# Fitting a nanobody to a small bacterial domain

The target was a bacterial DUF2442 domain-containing protein, a family whose name marks it as a domain of unknown function. All structures and binding outcomes here came from computation; they are reasoned estimates, not measurements.

Target sequence: MKLHKVKEVSVLPGLRLSVQFANCTTKIYDTAPLIRCLPAFAALEDEVLFGSVEVNQGGDGTVWNDELDLPCDEL

The site combined a greasy patch on helical residues (P33, L34, C37, P39, A40, F41) with the edges of strands (K27 to D30, and L68 to P71). Acidic residues, among them D60, D66, E67, D69 and D73, lay around it.

The binder was a nanobody, a single antibody domain that binds mainly through three loops, CDR1 to CDR3. Residues are numbered sequentially along each chain.

Starting binder sequence: QVQLVESGGGLAQAGGSLRLSCAASGRTSDIYIMAWFRQPPGKEREFVAAGSWRHGLEYYADSVKGRFTISRDNAKNTVYLQMNSLKPEDTAVYYCAALGLLLDETSNELVYWGQGTQVTVSS

In silico complex, binder last:
């Protein structure tokens, strides 16, 4: 069902995210390689945009805007 | 902890095709994205294409859209770059890269590179 949905996301220094799932598991995502290597994600070097991250509507990842999101799963 | 081996490079004529392969071994479960980069003679390395390991996401540089296609075979831990309608400006050393996003106790690196394979396109 929805056992491992994303519950909460927090910004950490160094373009990192702390993602808490509904089963109380937390994973640390280091997004810096993604942002530096893929042009589609380069806008996230802007601290204001990066800091605007939220859990997406379906709870299956995080989102910054209509163009930029990151799927997150427990697996 | 991840080793990448490229193959499939060589000499092609303009308008021709080549398929590059990148076989991953080692701790491949942590790979989020496999990507291709290239370094033309006398220029900086530039992004070519990327695809997600478990999701259906694909990204392409504008210069290769419609001509190059990335694909994967997860059973063989291998990604491919199908290069069609080749042009002399596609001449470069092509590098495979693996990008991970998750930090854990045993991983100190999130980007791994292959040694590269030469692609030469003559007019």
């Amino acid at each position: 069902m929805k056992l491992h949905k994303v519950k909460e996301v927090s910004v950490l220094p160094g373009l990192r995210l702390s993602v808490q799932f509904a089963n109380c598991t937390t994973k640390i995502y280091d997004t810096a390689p993604l942002i530096r290597c893929l042009p589609a994600f380069a806008a996230l070097e802007d601290e204001v945009l990066f800091g605007s991250v939220e859990v997406n509507q379906g709870g299956d990842g995080t989102v910054w805007n209509d163009e930029l999101d990151l799927p997150c799963d427990e697996l | 902890q991840v080793q990448l081996v490229e193959s499939g490079g060589g000499l092609a004529q303009a308008g021709g095709s080549l398929r590059l392969s990148c076989a991953a071994s080692g701790r491949t479960s942590d790979i989020y994205i496999m990507a291709w980069f290239r370094q033309p003679p006398g220029k900086e390395r530039e992004f070519v294409a990327a695809g997600s390991w478990r999701h259906g996401l694909e990204y392409y540089a504008d210069s290769v859209k419609g001509r190059f296609t990335i694909s994967r075979d997860n059973a063989k831990n291998t990604v491919y770059l199908q290069m069609n309608s080749l042009k002399p400006e596609d001449t470069a050393v092509y590098y495979c890269a693996a990008l991970g996003l998750l930090l854990d106790e045993t991983s100190n690196e999130l980007v791994y590179w292959g040694q590269g394979t030469q692609v030469t396109v003559s007019s």

In this first template, binder residues F37, F47 and L99 covered the greasy patch. CDR3 residues L101 and L103 paired backbone to backbone with target D30 and I28, and R54 formed a salt bridge with target D73.

## 1. Y32S with L57R

Two edits came together. In CDR1, Y32 lay against target L70; in CDR2, L57 had no lasting contact with the target.

The double mutant showed better predicted binding, and both edits were carried into the template.

The S32 side chain hydrogen-bonded to the backbone of P71. The R57 side chain did the same with the backbone of D66 and also rested against E67. The whole pose shifted, so credit can't be divided, but a positive charge probably suited this acidic edge.

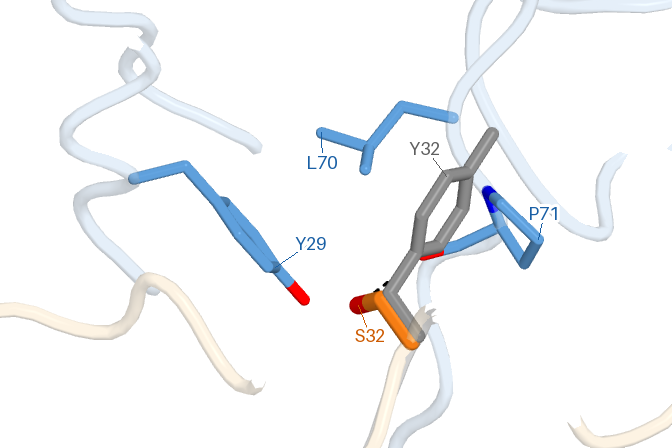
Close-up of Y32S, with the old binder laid onto the new pose: old side chain gray, new one orange, and target residues Y29, L70 and P71 blue. Only one of the repeated predictions is pictured each time, with dashes for its possible hydrogen bonds; the description keeps to bonds found in a majority of the models.

## 2. V111P

V111, late in CDR3, rested against target P33.

The likely effect of V111P was that binding got weaker, according to the model, so the template stayed as it was.

P111 lost P33 and made only marginal contact with C37. Its neighbor L110 also let go of D30 and P33. Proline's rigidity may have disturbed this end of the loop.

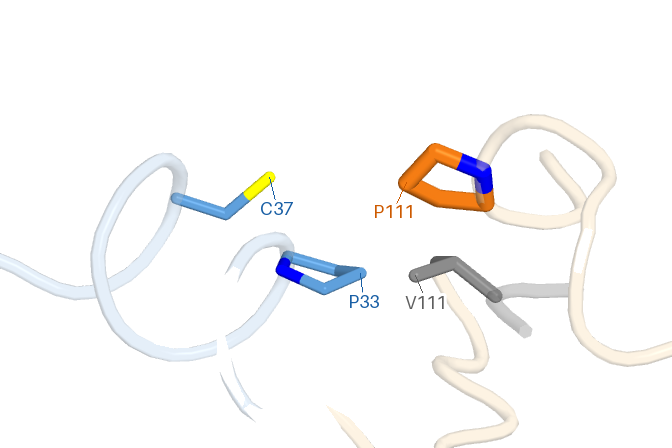
Close-up of V111P with target residues P33 and C37.

## 3. L99F

L99, in CDR3, sat against target L34 and L38 in the greasy patch.

The interaction made by the L99F mutant was predicted to gain strength over the template, and F99 was carried forward.

F99 reached P33, L34, C37 and L38. Elsewhere, S32 now lay against L70 and P71. The larger aromatic ring probably covered more of the greasy surface.

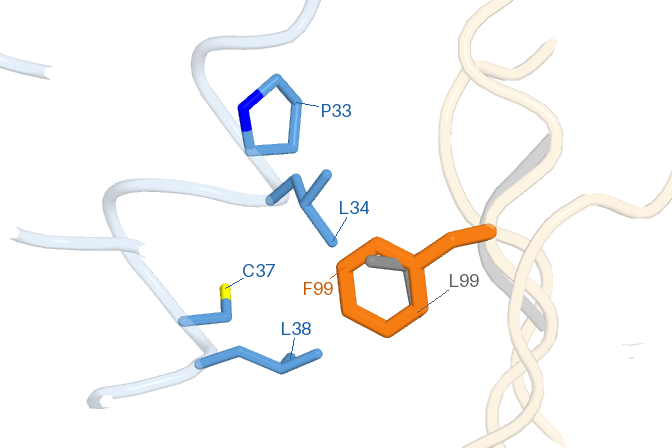
Close-up of L99F with target residues P33, L34, C37 and L38.

## 4. Y59Q with L102F

Y59, in CDR2, lay against target A40 and F41, and its side chain hydrogen-bonded to the backbone of E67. L102, in CDR3, covered K27 and Y29.

With the template as the baseline, the pair was predicted to lower affinity for the target by a wide margin, and neither edit was kept.

Q59 held on to A40 alone, while F102 touched the same residues as L102. S32 lost its contacts with L70 and P71. Losing an aromatic ring at 59 may have hurt, but the two edits were not separated.

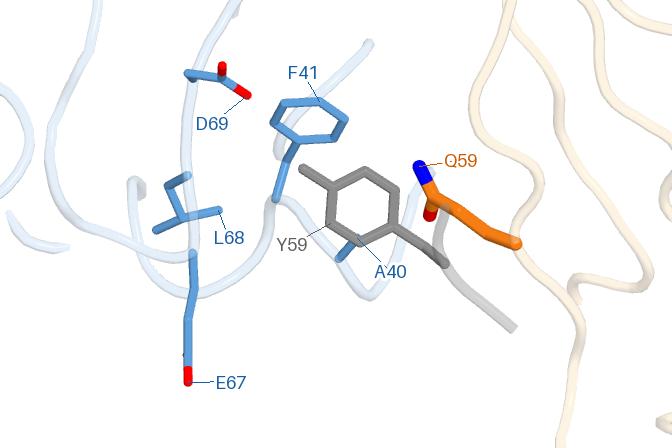
Close-up of Y59Q with target residues A40, F41, E67, L68 and D69.

## 5. I31P

I31, in CDR1, made no lasting contact with the target.

The I31P mutant showed far poorer predicted binding, and the template was retained.

P31 made no lasting contact either, and the one new interaction, a hydrogen bond from the H55 side chain to the backbone of D60, doesn't explain a loss. Proline may have restricted the shape of CDR1.

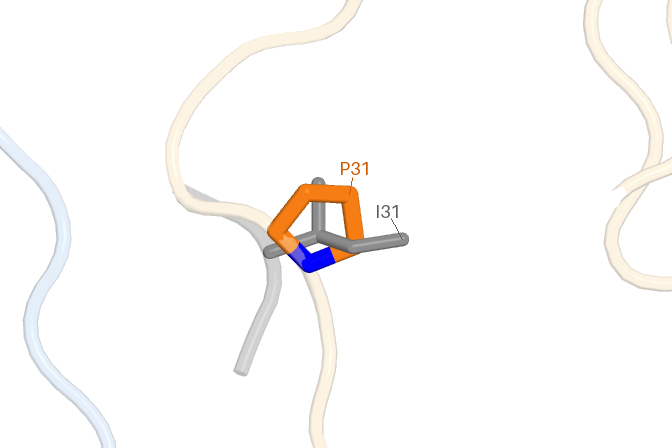
Close-up of I31P; no target residue is close enough to be drawn.

## 6. L101R

L101, in CDR3, paired backbone to backbone with target D30 and rested against P33 and L34.

The likely effect of L101R was that binding got much weaker, by the model's estimate, and the edit was dropped.

R101 lost all of those contacts and lay against Y29 instead. S32 also came away from L70 and P71. A charged side chain was probably a poor replacement for a greasy one here.

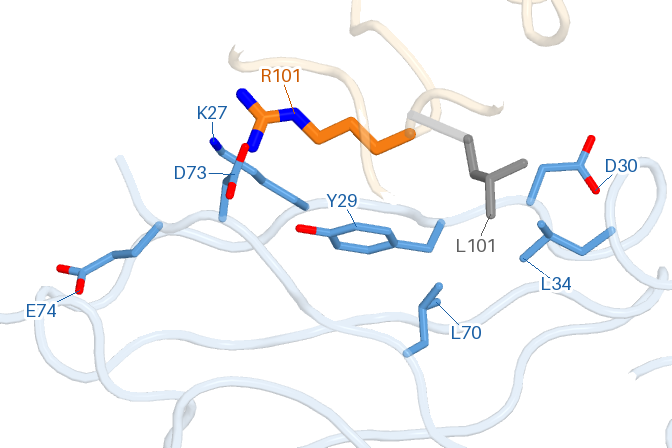
Close-up of L101R with target residues K27, Y29, D30, L34, L70, D73 and E74.

## 7. L101I with L102V

This mutant changed two neighbors in CDR3: L101, with the D30, P33 and L34 contacts just described, and L102, which covered target K27 and Y29.

The interaction made by the double mutant was predicted to lose strength against the template, which remained unchanged.

I101 kept the backbone pairing and touched more residues than before, adding Y29 and L70, and V102 kept both of its partners. The local contacts therefore don't explain the loss. S32, however, lost its hold on L70 and P71.

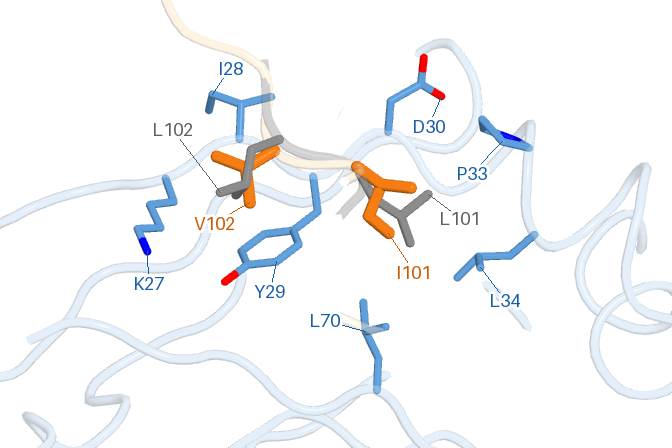
Close-up of L101I and L102V with target residues K27, I28, Y29, D30, P33, L34 and L70.

## 8. L110Y

L110, in CDR3, rested against target D30 and P33.

With the template as the baseline, L110Y was predicted to lower affinity for the target sharply, and L110 stayed.

Y110 touched the same two residues, so its own contacts don't account for the drop. S32 lost L70, and S52 lost P71. The bulkier side chain may have fitted less well.

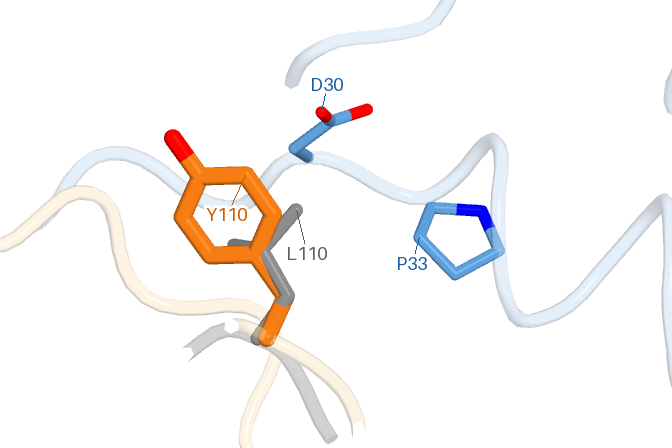
Close-up of L110Y with target residues D30 and P33.

## 9. L101F

This edit returned to L101, which paired with target D30 and rested against P33 and L34.

The L101F mutant showed far poorer predicted binding, and the template kept its leucine.

F101 preserved the backbone pairing and L34, gained Y29 and L70, and lost P33. S32 no longer rested against L70 or P71. The ring was probably too bulky for this spot.

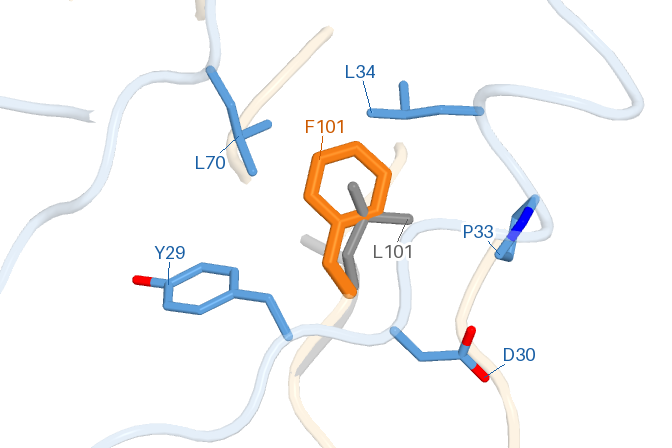
Close-up of L101F with target residues Y29, D30, P33, L34 and L70.

## 10. F99H

F99 lay against target P33, L34, C37 and L38.

The likely effect of F99H was that binding got much weaker, as predicted, so F99 was kept.

The model could not place H99 reliably, so its contacts are unknown. Histidine is smaller and more polar than phenylalanine, which probably suited this greasy patch less.

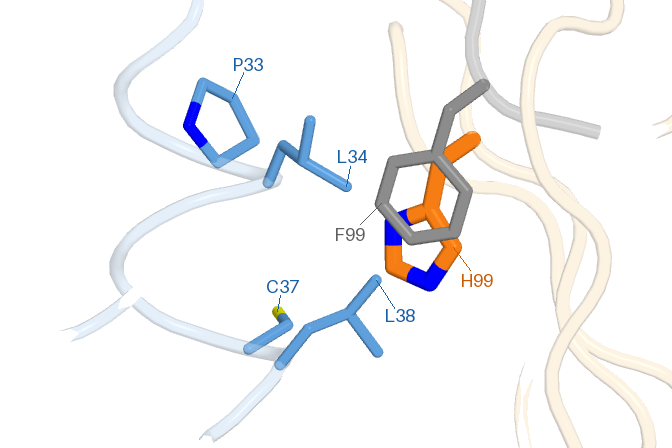
Close-up of F99H with target residues P33, L34, C37 and L38.

## 11. G100A

G100, in CDR3, had only marginal contact with target Y29.

The interaction made by the G100A mutant was predicted to keep roughly the strength of the template, which was left as it was.

A100 had the same marginal contact. One small methyl group probably changed little at a position that faced so little of the target.

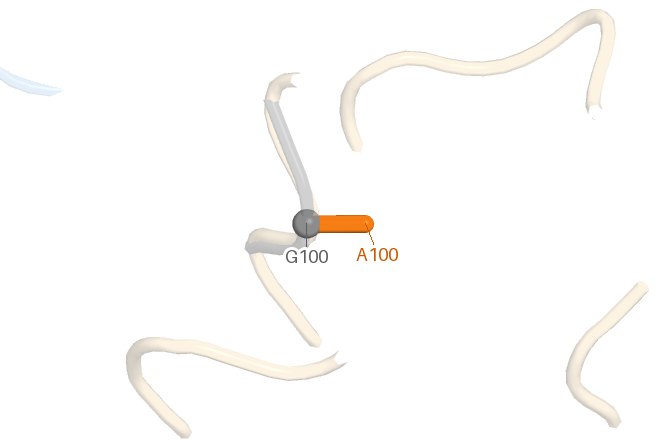
Close-up of G100A; no target residue is close enough to be drawn.

## 12. I33M

I33, in CDR1, rested against target L34 and F41.

With the template as the baseline, I33M was predicted to lower affinity for the target, and I33 stayed.

M33 kept F41 but exchanged L34 for P71. S32 lost its packing on L70 and P71, and H55 lost a hydrogen bond to D60. Methionine's longer side chain may have disturbed its neighbors.

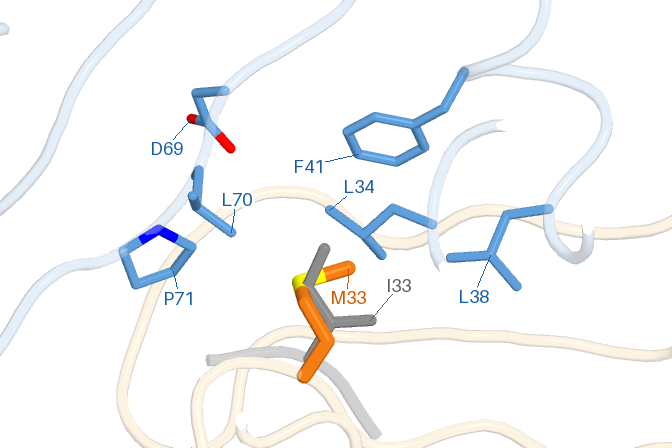
Close-up of I33M with target residues L34, L38, F41, D69, L70 and P71.

## 13. S32N

S32 rested against target L70 and P71, and its side chain hydrogen-bonded to the backbone of P71.

The S32N mutant showed poorer predicted binding and was not adopted.

N32 kept the hydrogen bond and L70, and gained Y29. Nearby, however, H55 lost hydrogen bonds to D60 and D69, and R57 lost its salt bridge with D69. Asparagine's extra bulk may have cost more than its own contacts returned.

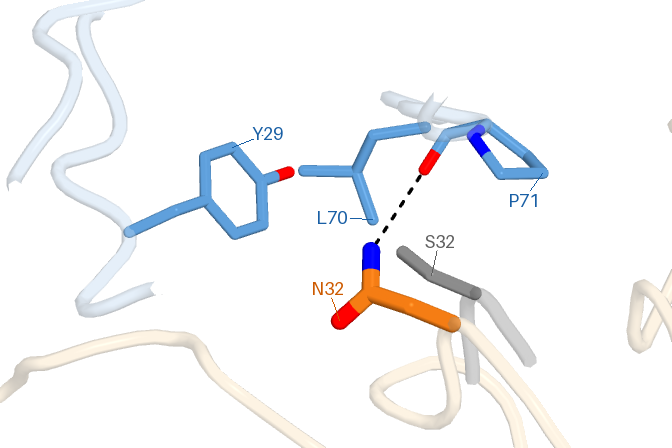
Close-up of S32N with target residues Y29, L70 and P71.

## 14. S32N with F99L

Here S32N was combined with F99L. S32 made the L70 and P71 contacts above, and F99 covered target P33, L34, C37 and L38.

The likely effect of the pair was that binding got much weaker, again by prediction, and the template stood.

The pose shifted. N32 moved to E74, L99 had only marginal contact with the greasy patch, and R54 lost its salt bridge with D73. S32N alone had been less damaging, so F99L probably added to the loss, in line with the earlier gain from L99F.

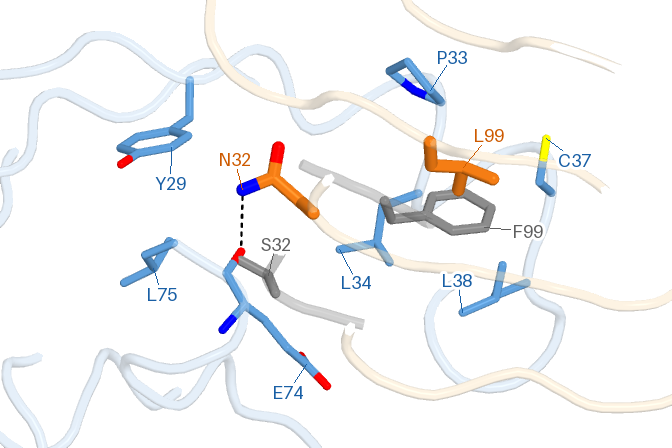
Close-up of F99L and S32N with target residues Y29, P33, L34, C37, L38, E74 and L75.

## 15. I33T with F99S

Both edits fell on greasy contacts: I33 with target L34 and F41, and F99 with P33, L34, C37 and L38.

The interaction made by the double mutant was predicted to lose a great deal of strength against the template, and both original residues stayed.

Neither T33 nor S99 could be placed reliably. Both are smaller and more polar than what they replaced, which probably weakened the greasy contact, though the shares can't be separated.

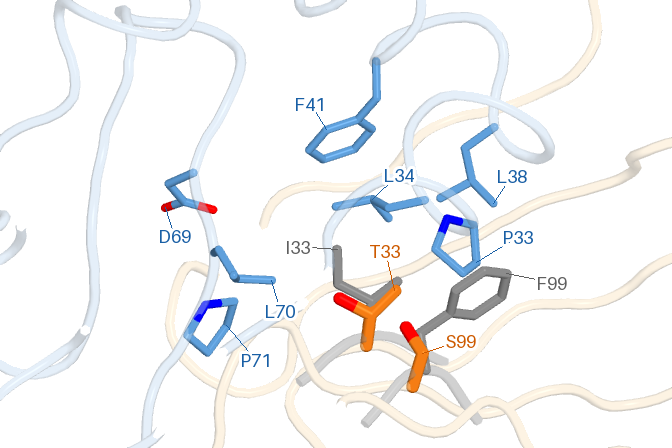
Close-up of I33T and F99S, with the variant laid onto the earlier design's pose, and target residues P33, L34, L38, F41, D69, L70 and P71.

## 16. G100P

This edit returned to G100 and its marginal contact with target Y29.

With the template as the baseline, G100P was predicted to lower affinity for the target, and G100 was retained.

P100 had the same slight contact, but S32 lost L70 and P71, and H55 lost a hydrogen bond to D69. Since alanine was tolerated here, proline's rigidity is a likelier cause than added size alone.

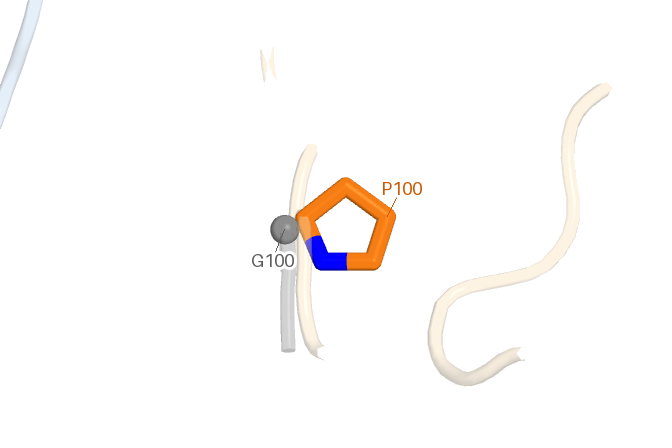
Close-up of G100P; no target residue is close enough to be drawn.

## The best design

The best design carried Y32S, L57R and L99F, and its predicted binding was far better than the starting binder's.

Final binder sequence: QVQLVESGGGLAQAGGSLRLSCAASGRTSDISIMAWFRQPPGKEREFVAAGSWRHGREYYADSVKGRFTISRDNAKNTVYLQMNSLKPEDTAVYYCAAFGLLLDETSNELVYWGQGTQVTVSS

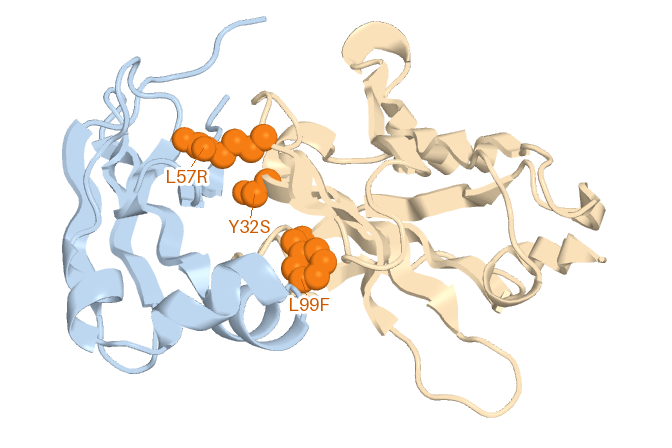
The whole final complex, with the target pale blue, the binder pale orange, and the side chains that differ from the start shown as orange spheres.

## What this target wants from a binder

The predictions favor a greasy center with a polar, partly positive edge. At 99, phenylalanine did better than leucine or histidine against P33, L34, C37 and L38; serine also fared badly, but only alongside I33T. Position 33 favored isoleucine over methionine, with threonine untested on its own. Position 101 favored leucine over arginine or phenylalanine, and position 110 favored leucine over tyrosine.

Toward P71, serine at 32 did better than asparagine. Its advantage over tyrosine was seen only together with L57R, so the two share that credit. R57, R54 and H55 all engaged the acidic edge, which makes positive or hydrogen-bonding side chains sensible there. Keeping Y59 also looks prudent, although Y59Q was tried only with L102F.

The predictions advise against proline at 31, 100 and 111, and against charge at 101. They also warn against judging an edit by its own contacts alone: several mutants kept theirs while S32 or H55 lost hold nearby.